User: The target is a Planctomycetota peptide deformylase: MVDPASLRIVLFPAEILRRKADPVAVVTDEVRAVARRMLELMRDAEGIGLAAPQVGLPWRLFVTGPHEGEPERVFINPELTEPSEELEVHEEGCLSIPNVRVEVRRPREITISALDLDGRPFTLRRSDLLARAWQHEVDHLNGVLIIDRMGPMDRLANRRAIRDLKSAAG

The starting minibinder is: MSKLSHEEIRELMDKEAEALMDFFDELRKIVSPEEFKLFKEEFDIRKDALVEAYRAFRKSGVVFV

In silico complex, binder last:
Amino acid sequence: MVDPASLRIVLFPAEILRRKADPVAVVTDEVRAVARRMLELMRDAEGIGLAAPQVGLPWRLFVTGPHEGEPERVFINPELTEPSEELEVHEEGCLSIPNVRVEVRRPREITISALDLDGRPFTLRRSDLLARAWQHEVDHLNGVLIIDRMGPMDRLANRRAIRDLKSAAG
Amino acid sequence: MSKLSHEEIRELMDKEAEALMDFFDELRKIVSPEEFKLFKEEFDIRKDALVEAYRAFRKSGVVFV
Repeated sequence: MVDPASLRIVLFPAEILRRKADPVAVVTDEVRAVARRMLELMRDAEGIGLAAPQVGLPWRLFVTGPHEGEPERVFINPELTEPSEELEVHEEGCLSIPNVRVEVRRPREITISALDLDGRPFTLRRSDLLARAWQHEVDHLNGVLIIDRMGPMDRLANRRAIRDLKSAAG
Repeated sequence: MSKLSHEEIRELMDKEAEALMDFFDELRKIVSPEEFKLFKEEFDIRKDALVEAYRAFRKSGVVFV
């Protein structure tokens, strides 16, 4: 039984960030309590998204915070479909990789389907920063980090920050 | 020749970054540790200049997720 109060944002190179997350079999009171704690952590860190691996849990669950008129939302067992052919480059940061910024190329528009906290399915399609956030968070569920998406300039620019994070871990 | 787009300029910077890193890696193989230290100091100066130029060209606005 997970204690939500004990959850903290974990930092790269923590191994959990590289693990492929497992589907949530049943949306229980535990899952709801964890999701609510993740929303608190996301708000406190001023992020617009946070995935369960970033709080040390191998669950296919992420949350997004209010943005441009959209409320906070929980995504359980999310799946992305119908990526646009149009790509957009945008600078991304990650709450689990402090002091790293990466220009990441992603589909501008995409569809997501998931379960809500009542276990009910829903589908959304967007072409804004939330659509980008969904893709970033689903990457986390597959053990993919923005540092895996760096081009040569970003590898050079972030070299010291990444080295410092690795040294601090061990 | 036309003025370059942001993405074309970024691609040129990526090529420069690769060339710089490849040169540094090759030098590591063939020079003494003392010589390597000197070249590393010069490498860091050029790297910092290139990174500064890159940061001036990057799109603003960071999405923290």

Where do they meet?

Model: Two binder helices rest against target P152 through R160. The binder's final strand pairs with the backbone of target I48, E91, G93 and L95, placing its terminal valine near target A133 and H136. All structures and binding effects here are computed estimates, untested by experiment.

User: What does Y54F/R58Y/V62I do to the binder?

Model: Y54 hydrogen-bonds to target D154, R58 pairs with target E91, and V62 touches target E91 and R101. Predicted affinity falls. No reliable pose emerges, so the lost hydroxyl and charge are only suspects.

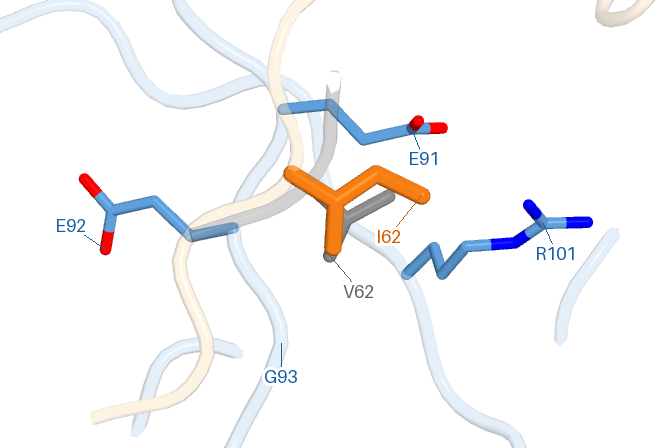
V62I near target E91, E92, G93 and R101, with the old side chain gray, the new orange and the target blue. Here and below, any dashes link polar atoms that lie close in one sampled model; only those that persist from model to model count as bonds in the text.

User: And L50K/Y54L?

Model: Both original residues lie against target M153. This mutant is predicted to be strongly deleterious. Its placement is uncertain, but a charge and a smaller side chain may cover that methionine poorly.

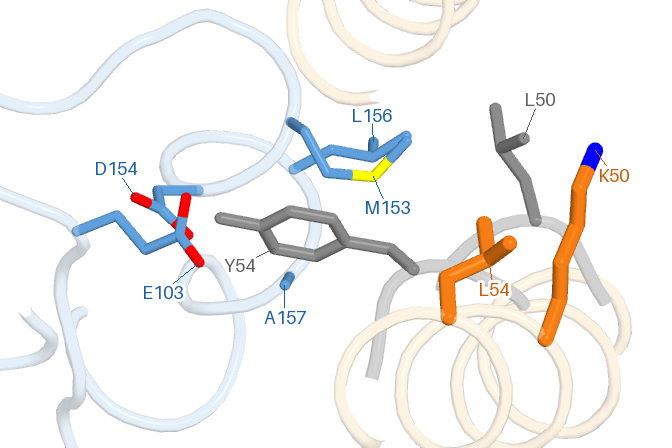
L50K and Y54L near target M153, D154, L156 and A157.

User: What about D14N/F43M/V63K?

Model: D14 hydrogen-bonds to target M153's backbone, F43 has no stable partner, and V63 touches target I48 and L129. The combination is predicted to be neutral. N14 keeps the bond, while K63 loses the valine's contacts. A new bridge from binder D44 to target R159 may compensate.

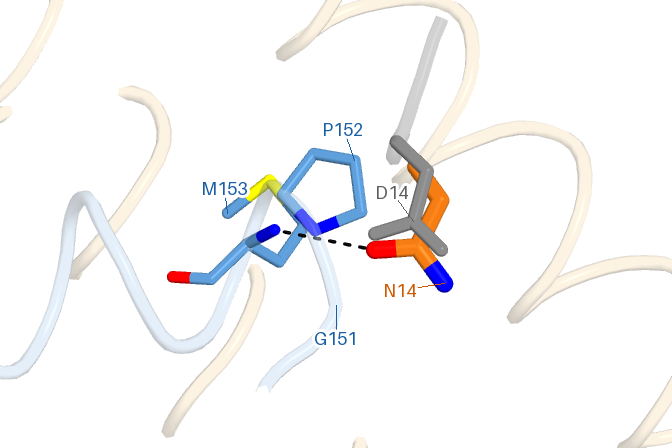
D14N beside target G151, P152 and M153.

User: How does H6R/E18Q/D44E fare?

Model: H6 grazes target E103, E18 rests on target P152, and D44 makes no lasting contact. Predicted affinity rises, making this the current lead. Q18 adds a hydrogen bond to target R155, and binder F43 now meets target L156 and R159. Either could help, though no swap is isolated.

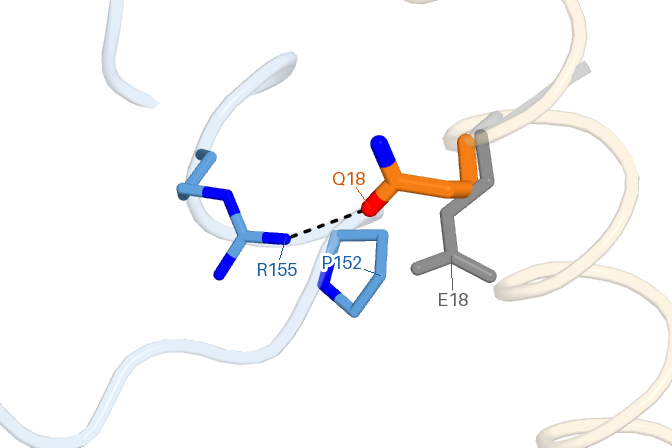
E18Q beside target P152 and R155.

User: And R55N/K59L/V63I on that lead?

Model: R55 brushes target A157, K59 has no regular partner, and V63 sits against target I48 and L129. The set is predicted to be beneficial and is carried forward. L59 covers target V89 and E103, while I63 also reaches target E92 and R132, keeping its backbone pairing. Extra nonpolar burial is a plausible reason.

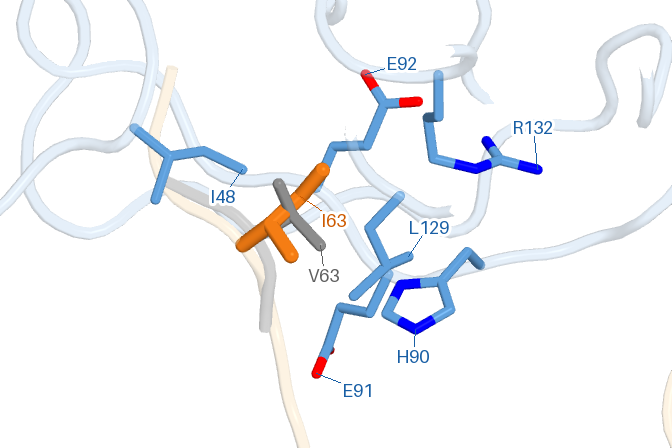
V63I among target I48, E91, E92, L129 and R132.

User: What happens with F64G/V65F?

Model: F64 bonds to target I48's backbone, and V65 nestles among target I48, G49, A133 and H136. This mutant is less likely to bind, by the model. F65 still occupies the site, but binder I63 loses its backbone bond to target E91. A bulky ring or flexible glycine could unsettle the strand.

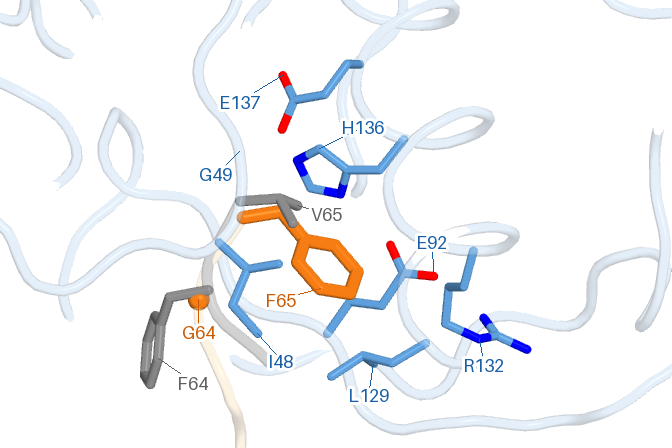
F64G and V65F near target I48, G49, R132 and H136.

User: What about E7W/E44I/L50K?

Model: E7 and E44 skim target R105 and R160 respectively, and L50 leans on target L156. Predicted affinity drops. W7 finds target V89, but I44 has no stable contact and K50 only grazes target M153. Lysine may again be a poor match for this greasy patch.

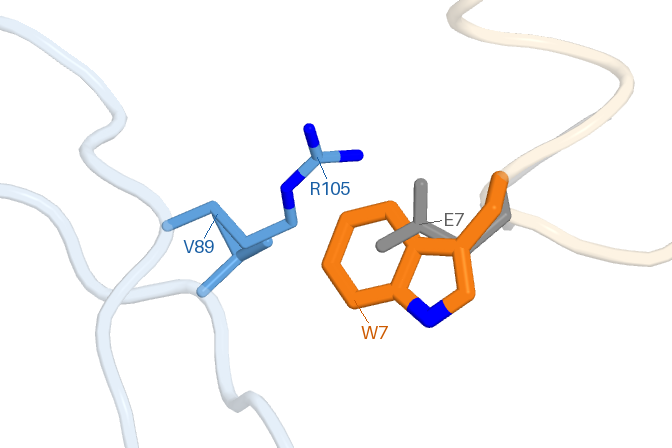
E7W near target V89 and R105.

User: And K15R/A56E/F64G?

Model: Only F64 engages the target, at I48 and G93. The swaps are predicted to be deleterious. G64 loses the bond to target I48, and binder V65 loses its bond to target G93. Both F64G mutants do worse, suggesting glycine loosens the strand.

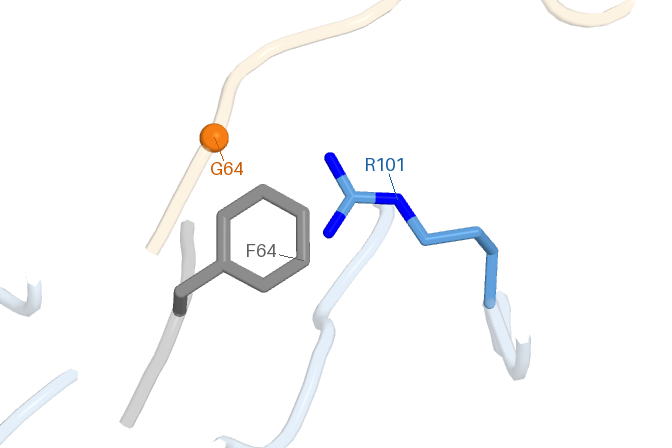
F64G near target R101, with the old binder overlaid on the new pose.

User: How about Q18F/I63N/V65Y?

Model: Q18 bonds to target R155, while I63 and V65 flank target I48. Predicted affinity falls sharply. F18 cannot make that hydrogen bond, and N63 gives up most of the isoleucine's packing. Y65 stays in the site, so the losses at 18 and 63 may matter as much as its bulk.

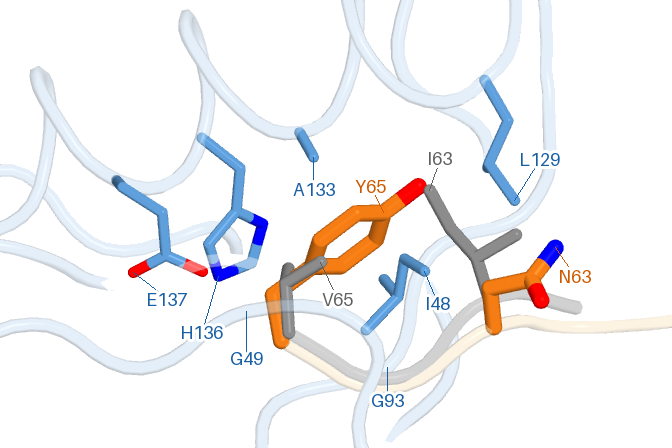
I63N and V65Y near target I48, G93, L129, A133 and H136.

User: What does M13L/I63L/V65P do?

Model: M13 touches target M153, and the other two pair with the target's backbone. By the model, binding becomes far less likely. L13 keeps its contact, but the strand disengages. Proline lacks the amide hydrogen used in pairing, a likely cause.

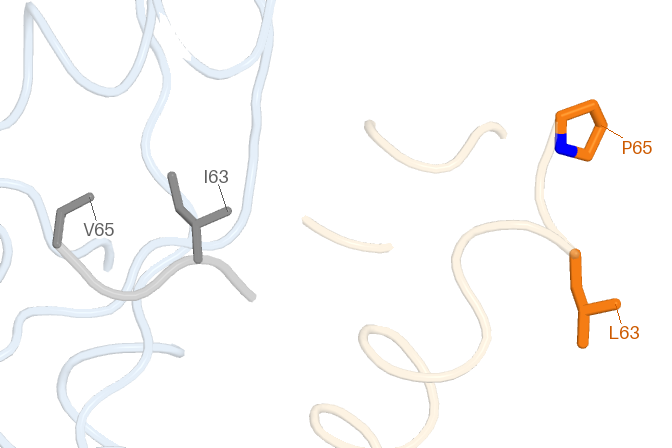
I63L and V65P, with the old binder overlaid on the new pose and no target residue close enough to draw.

User: And K47A alone?

Model: K47 lies on target L156, with its positive charge near target R160. The swap is predicted to be beneficial and joins the current lead. A47 still touches that leucine, while binder E44 now bridges to target R159, and binder D48 to target R159 and R160. Removing the lysine probably relieves repulsion and lets these acids engage.

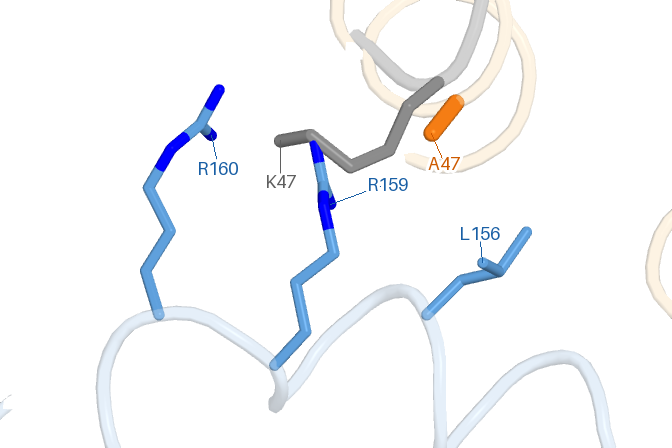
K47A near target L156, R159 and R160.

User: What about A17G/F57I?

Model: A17 contacts target P152, M153 and L156, whereas F57 has no consistent partner. Predicted affinity rises, and both swaps are kept. G17 only skims those residues, I57 stays unengaged, and binder M21 gains target R155. These contacts do not clearly explain the gain.

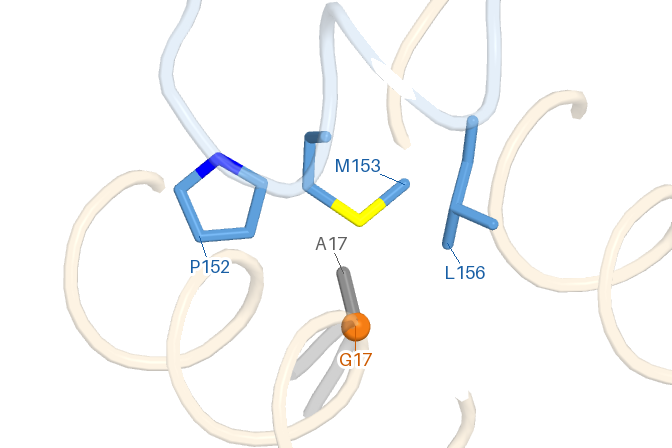
A17G facing target P152, M153 and L156.

User: And R10K/M13L/G17A?

Model: R10 bridges to target E103 and D154, M13 meets target M153, and G17 makes only glancing contact. The result is predicted to be neutral, so the current lead stands. K10 loses the bridges, L13 keeps its contact, and A17 restores packing, perhaps offsetting the loss.

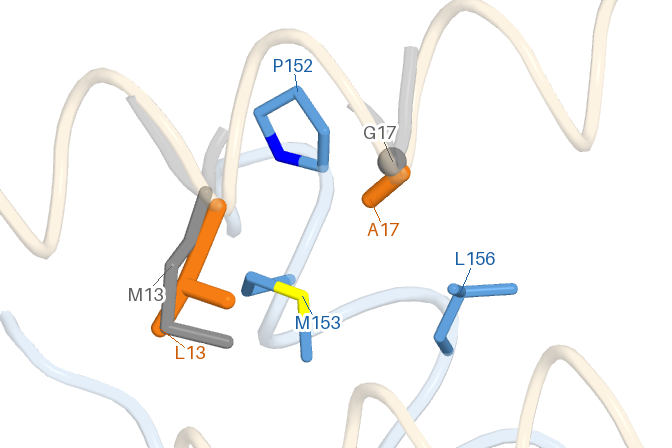
G17A and M13L near target P152, M153 and L156.

User: What does K3G do?

Model: K3 sits in the opening loop with no stable target contact. Predicted affinity is essentially unchanged, and the swap is not kept. Glycine is equally unengaged, as expected away from the interface.

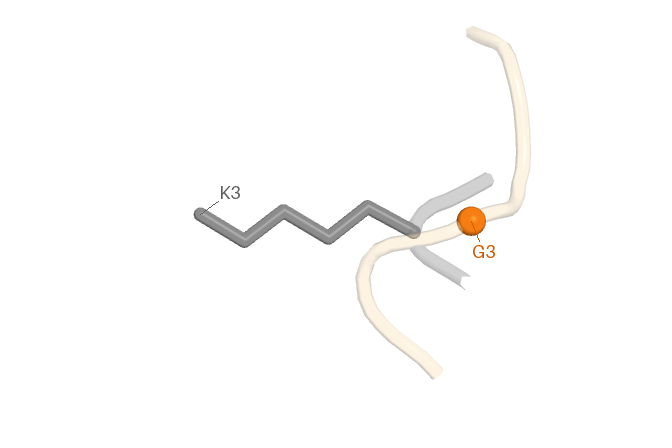
K3G, with no target residue close enough to draw.

User: How about R58W?

Model: R58 bridges to target E91 and D154 and bonds to target R101's backbone. The swap is predicted to be deleterious. W58 trades all this for packing on target E103, and neighboring salt bridges vanish too. This acidic patch appears to favor a positive charge over an aromatic ring.

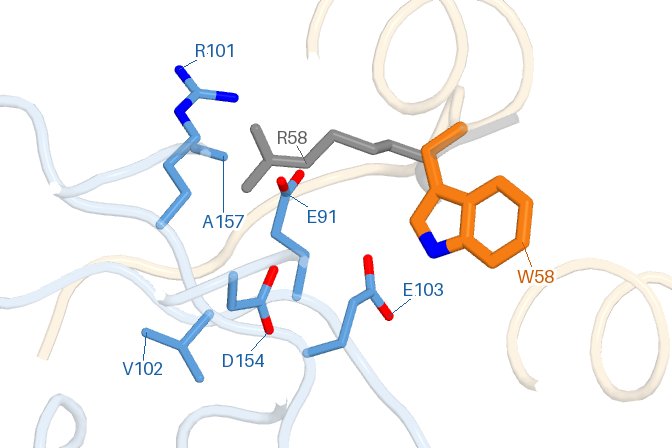
R58W among target E91, R101, E103 and D154.

User: And F43Y?

Model: F43 rests on target L156. Binding is about as likely as before, by the model, so the current lead stays. Y43 touches the leucine only lightly, suggesting that this contact tolerates change.

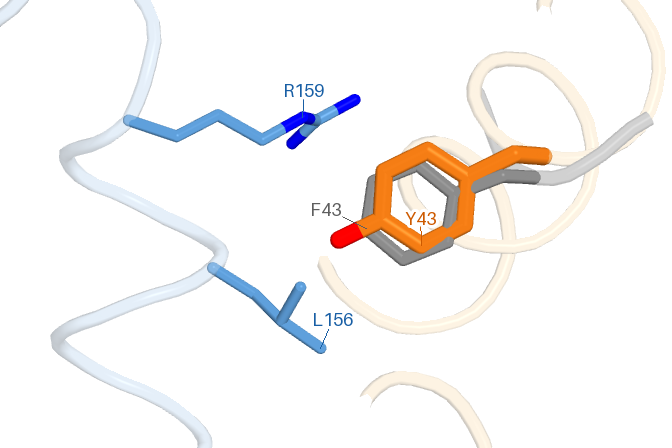
F43Y near target L156 and R159.

User: Which design is best overall?

Model: The one carrying H6R/A17G/E18Q/D44E/K47A/R55N/F57I/K59L/V63I, with a confidently modeled interface and far better predicted binding than the start: MSKLSREEIRELMDKEGQALMDFFDELRKIVSPEEFKLFKEEFEIRADALVEAYNAIRLSGVIFV

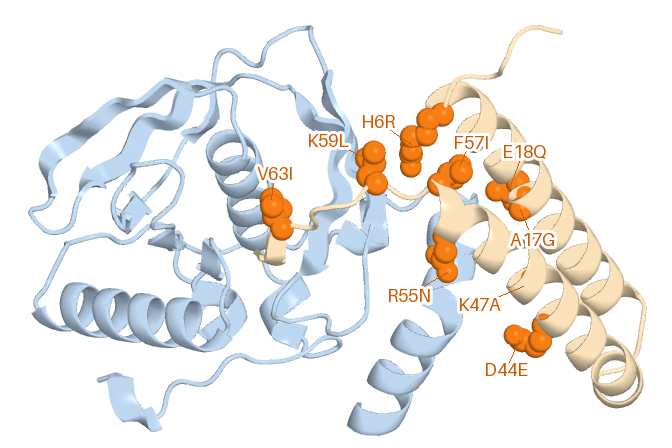
The final complex, with the target pale blue, the binder pale orange and changed side chains as orange spheres.

User: What does this target want from a binder?

Model: The predictions favor a paired terminal strand, with binder I63, F64 and V65 along target I48 and G93. They favor nonpolar cover for target P152 through A157 from binder M13, M21, L50, V51 and Y54, with hydrogen bonds from binder D14, Q18 and Y54. Binder L59 covers target V89.

Charges do best when complementary: binder R58, supported by R6 and R10, faces the acidic patch of target E91, E103 and D154, while binder E44 and D48 face target R159 and R160.

Single swaps argue against lysine at binder position 47 and tryptophan at 58. With less certainty, since they come from combined swaps, the predictions also disfavor lysine at 50, replacing Y54, glycine at 64, and proline or aromatic rings at 65.